# Side-chain replacements in an antibody Fv directed at Teth39_0326

The target was the UPF0291 protein Teth39_0326 of Thermoanaerobacter pseudethanolicus: MITREMIDRINFLYHKSQTEGLTEEEKEEQKRLRQEYVKEIKERVRRELESIKYANNSCEHCGHDHHHHHHHHRH

The starting binder was an antibody Fv: VH: EVTLKESGPALVKPTQTLTLTCTFSGFSLSTDDVEVGWIRQPPGKALEWLANIDYDDKKSYNPSLKNRLTISKDTSKNQVVLTMTNMDPVDTATYYCARLLDHIIFVWGQGTMVTVSS VL: DIQMTQSPSSLSASVGDRVTITCLASEDVQNRLAWYQQKPGKAPKLLIYAAYLLFSGVPSRFSGSGSGTDYTLTISSLQPEDFATYYCQQGVGGRITFGGGTKVEIK

Heavy- and light-chain residues carry the prefixes H: and L: and are numbered sequentially along each chain, while target residues have no prefix. The site was largely helical and ran from a polar region around R4, D8, N11 and Y14, past R34 and Y37, to a hydrophobic strip of I41, V45, L49 and I52 bordered by R44 and E48.

All structures and binding outcomes were computational estimates, and none was measured. Each mutant was built on the best design so far and compared with it, and its replacements were carried forward only where stated.

## 1. Positions H:99 and H:104

The first mutant combined R to H at position H:99 with I to V at position H:104, both in CDR-H3. The arginine had formed a salt bridge with E48, and the isoleucine had rested against I41. In summary, the prediction was a setback. No reliable binding pose emerged. A mostly neutral histidine probably could not sustain the bridge, but the shorter valine may also have contributed.

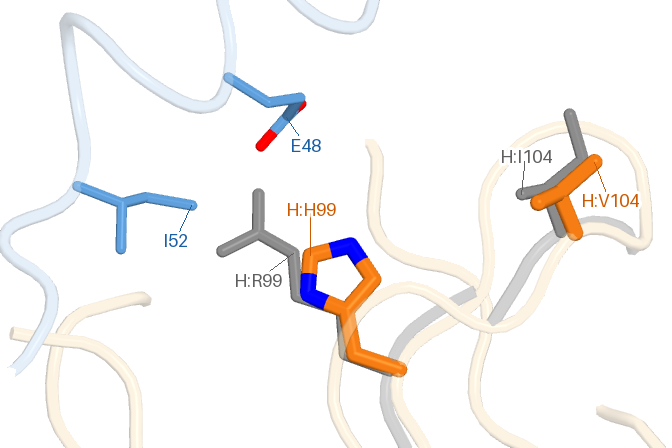
R to H at position H:99 and I to V at position H:104 near E48 and I52, with old side chains gray, new ones orange and target residues blue. These views use one predicted model apiece and draw its polar contacts as dashes; the text goes by what most predictions agree on, which may be fewer bonds.

## 2. Positions H:34 and H:99

V to Y at position H:34, in CDR-H1, accompanied R to S at position H:99. The valine had only grazed R44 and E48, whereas the arginine had paired with E48. Together the replacements made predicted binding far weaker. The complex could not be modelled with confidence. Loss of the positive charge was again a plausible cause, though inseparable from the added bulk of tyrosine.

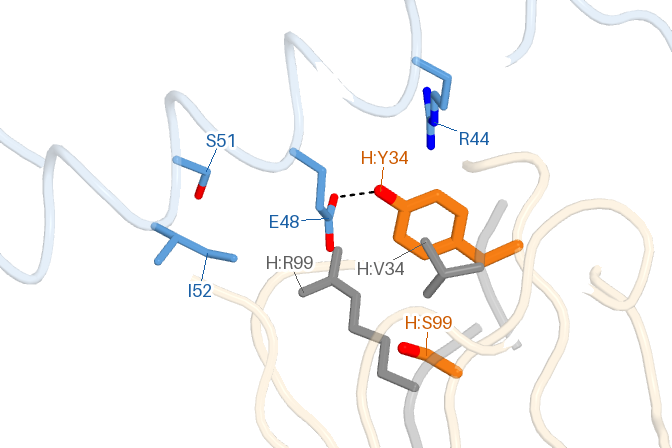
V to Y at position H:34 and R to S at position H:99, with R44, E48, S51 and I52.

## 3. Positions L:49 and L:94

This mutant carried Y to W at position L:49, a framework residue lying against V45, and G to T at position L:94, which had brushed N11 from CDR-L3. The pair was expected to leave the complex about as stable as before. The pose shifted, with tryptophan covering V38, I41 and K42 and threonine finding no lasting partner. H:L101 and H:I104 lost I41 and H:K58 lost D8, perhaps cancelling the gains.

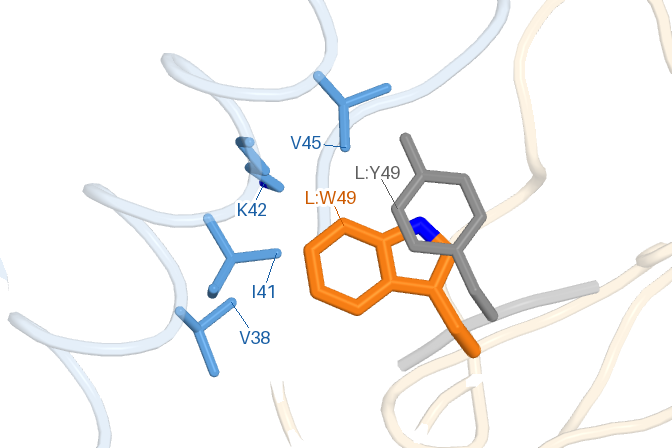
Y to W at position L:49, with V38, I41, K42 and V45.

## 4. Position L:30

The replacement Q to N at position L:30 shortened a CDR-L1 side chain that had leaned on R34. With this change, the modelled interaction was undermined. No dependable pose was obtained. Because both residues end in an amide, the reach of glutamine may have been what mattered.

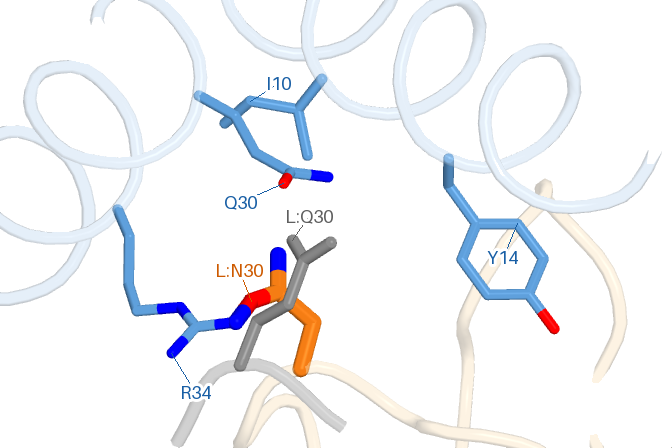
Q to N at position L:30, with target residues I10, Y14, Q30 and R34.

## 5. Positions L:30 and L:92

Q to T at position L:30 was paired with V to F at position L:92, in CDR-L3. The original residues had contacted R34 and Y14, respectively. In the model, the pair rendered the binder less sticky toward the target. Its placement was uncertain. Threonine, like asparagine, may have been too short, although the large phenylalanine could equally have been responsible.

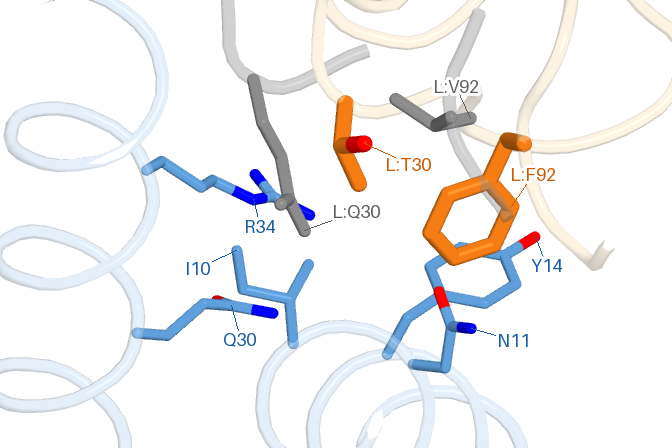
Q to T at position L:30 and V to F at position L:92, with target residues including Y14 and R34.

## 6. Position H:102

D to M at position H:102 replaced a CDR-H3 aspartate that had touched I7 and Y37 and hydrogen-bonded to the latter. The computed result was a setback. No trustworthy pose was found, but methionine is a poor hydrogen-bond acceptor and probably could not satisfy the Y37 hydroxyl as the carboxylate had.

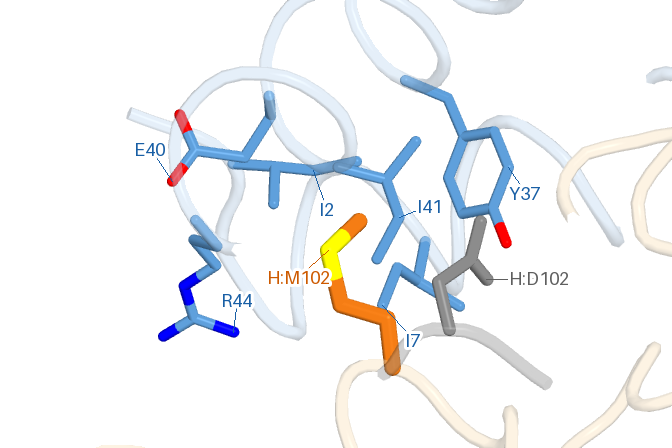
D to M at position H:102, with target residues including I7, Y37 and R44.

## 7. Positions H:58 and L:92

K to R at position H:58, in CDR-H2, came with V to I at position L:92. The lysine had formed a salt bridge with D8, and the valine had sat against Y14. The combination made predicted binding stronger, and both replacements were carried forward. Arginine kept the bridge, although it approached the like-charged R4. Isoleucine stayed on Y14 and may have covered the ring better, but this mutant alone could not apportion the credit.

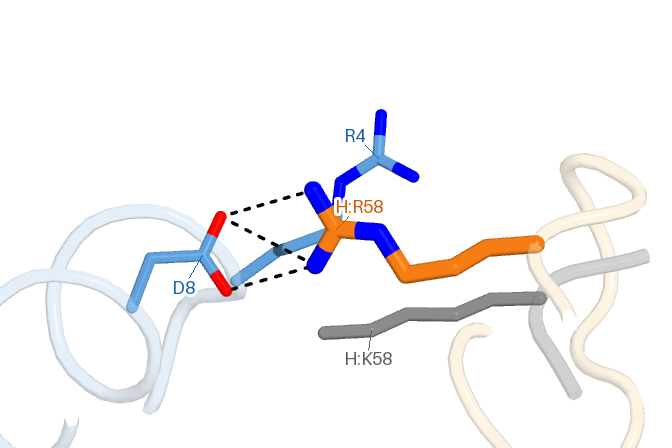
K to R at position H:58, with R4 and D8.

## 8. Position L:49

Y to R at position L:49 exchanged a ring that now lay against both I41 and V45. This was expected to weaken the complex greatly. The binder could not be placed reliably. Since tryptophan had been tolerated, the likely difficulty was a charge facing hydrophobic surface that suited an aromatic ring.

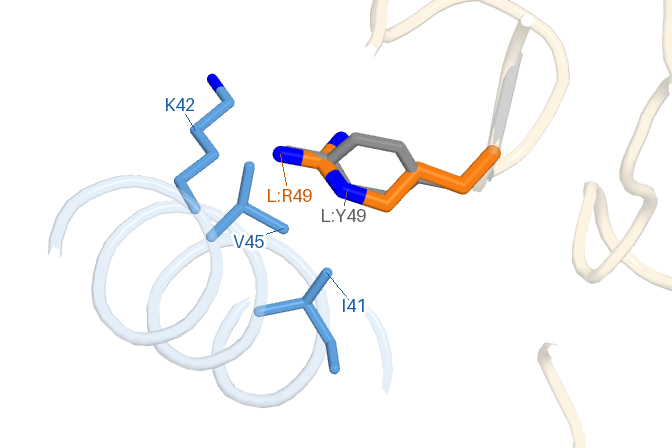
Y to R at position L:49, with I41, K42 and V45.

## 9. Position L:52

Y to D at position L:52 altered a CDR-L2 residue in marginal contact with V38. Owing to this replacement, the predicted interaction was undermined. Aspartate made no consistent contact, and elsewhere H:D54 lost its bridge to R4, H:L101 left I41 and H:D102 left I7, while H:E1 reached the target's histidine-rich tail. The local contacts did not explain these distant changes.

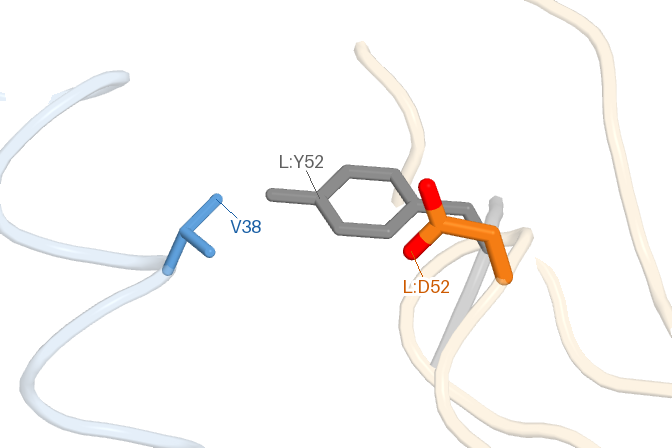
Y to D at position L:52, with V38.

## 10. Position H:58

R to K at position H:58 restored the original residue where arginine had bridged to D8 close to R4. The reversal made computed binding essentially no different, and arginine stayed in the best design so far. Lysine also paired with D8, so either cation appeared adequate, which pointed to L:I92 as the likelier source of the gain in mutant 7.

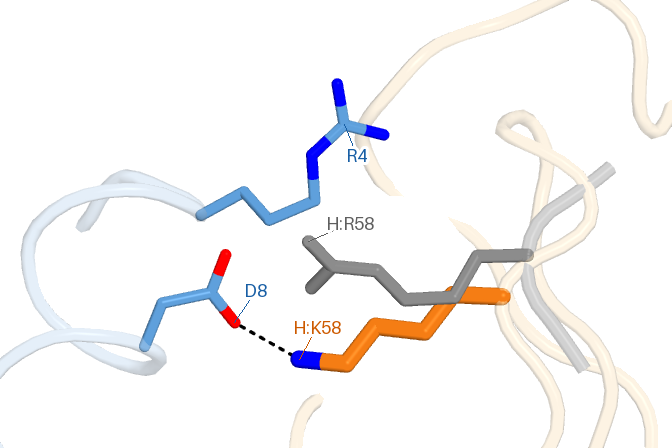
R to K at position H:58, with R4 and D8.

## 11. Position H:33

D to L at position H:33 replaced a CDR-H1 carboxylate that had formed a salt bridge with R44. As modelled, it rendered the binder stickier toward the target, and it was retained. Leucine settled against I2, T3, R4 and I7, while the neighbouring H:D32 gained a backbone hydrogen bond to R44. Burying nonpolar surface near the target's N-terminus probably outweighed the lost bridge, especially as R44 still had a partner.

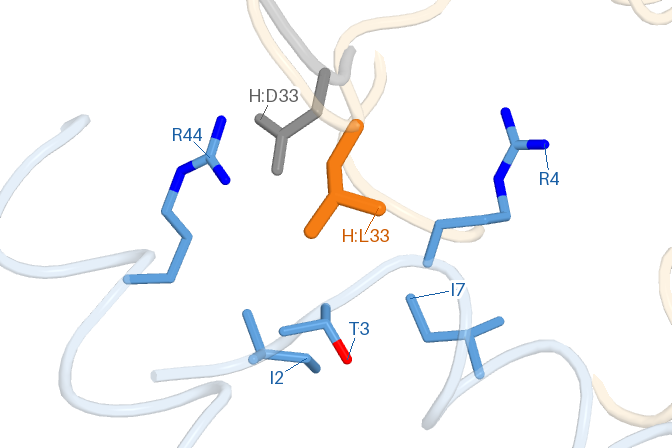
D to L at position H:33, with I2, T3, R4, I7 and R44.

## 12. Position H:106

F to M at position H:106 exchanged a CDR-H3 ring that had pressed against V45, E48 and I52. The prediction amounted to an improvement, and methionine was kept. It only skimmed V45, E48 and L49, so its own contacts did not account for the gain. Its flexibility may have let the loop seat better, as H:L101 now reached E48.

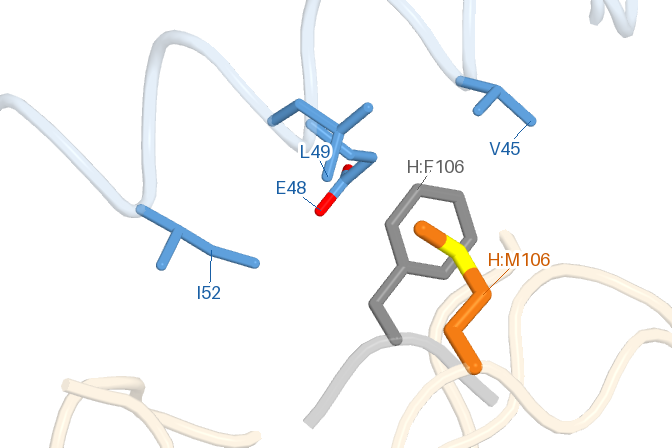
F to M at position H:106, with V45, E48, L49 and I52.

## 13. Positions L:31 and L:56

N to T at position L:31, in CDR-L1, was combined with S to M at position L:56, in CDR-L2. The old residues had lightly touched the target's V38 and L49, respectively. The pair was expected to leave the strength of the complex roughly unchanged and was not adopted. Threonine remained peripheral, while methionine made fuller contact with the target's L49. Losses elsewhere, including the bridge from H:D54 to R4, may have offset this.

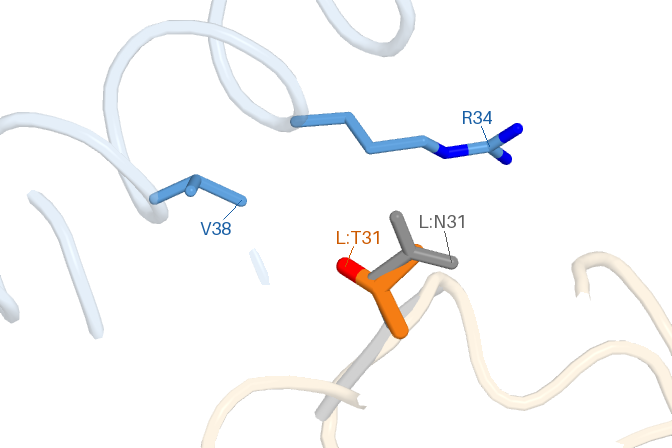
N to T at position L:31, with R34 and V38.

## 14. Positions H:58 and L:32

R to K at position H:58 was joined by R to K at position L:32, in CDR-L1. H:R58 had bridged to D8 and touched R4, while L:R32 had lain against I7 and Y37 and hydrogen-bonded to N11. With these replacements, the computed interaction was slightly undermined. H:K58 kept its bridge, but L:K32 retained only Y37. Because lysine at H:58 had been neutral in an earlier background, the loss of the guanidinium group at L:32 was the more probable cause.

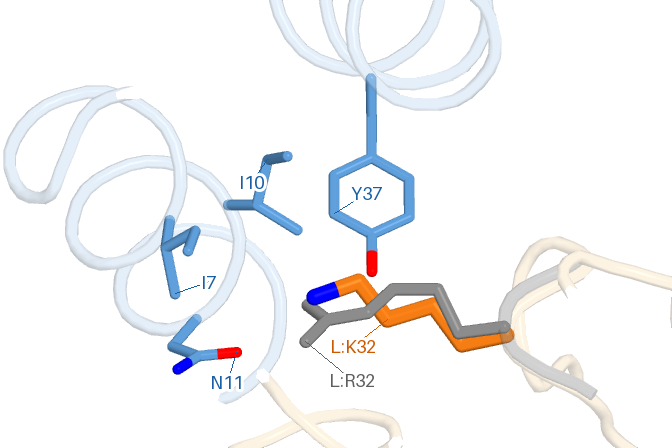
R to K at position L:32, with I7, I10, N11 and Y37.

## The final design and the preferences of the target

The best design overall was mutant 12: VH: EVTLKESGPALVKPTQTLTLTCTFSGFSLSTDLVEVGWIRQPPGKALEWLANIDYDDRKSYNPSLKNRLTISKDTSKNQVVLTMTNMDPVDTATYYCARLLDHIIMVWGQGTMVTVSS VL: DIQMTQSPSSLSASVGDRVTITCLASEDVQNRLAWYQQKPGKAPKLLIYAAYLLFSGVPSRFSGSGSGTDYTLTISSLQPEDFATYYCQQGIGGRITFGGGTKVEIK

It differed from the start by H:L33, H:R58, H:M106 and L:I92, and it was predicted to bind far better, with a confidently modelled interface.

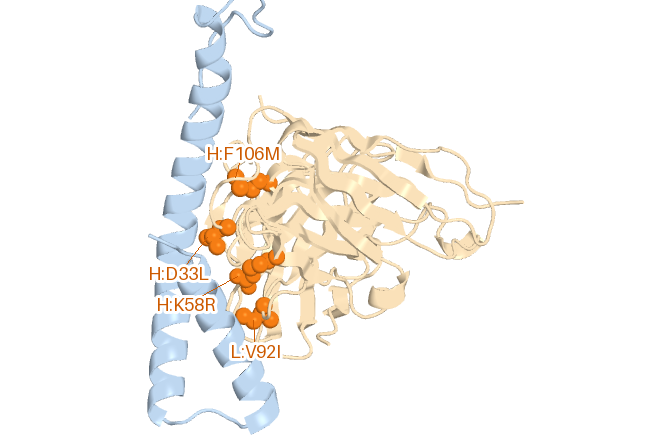
The final complex, with the target pale blue, the binder pale orange and side chains that differ from the start as orange spheres.

Around the polar parts of the site, the predictions favored a cation at H:58 facing D8, aspartate at H:102 for Y37, the full length of glutamine at L:30 against R34 and, more tentatively, arginine at L:32 for N11. Arginine at H:99, opposite E48, also appeared worth keeping, although it was never replaced alone.

On the nonpolar surfaces, they favored leucine at H:33 beside I2 and I7, probably isoleucine at L:92 on Y14, an aromatic ring at L:49 over I41 and V45, and methionine over phenylalanine at H:106. They argued against arginine at L:49 or aspartate at L:52, against shortening L:Q30, and against trading the hydrogen bond of H:D102 for a nonpolar side chain.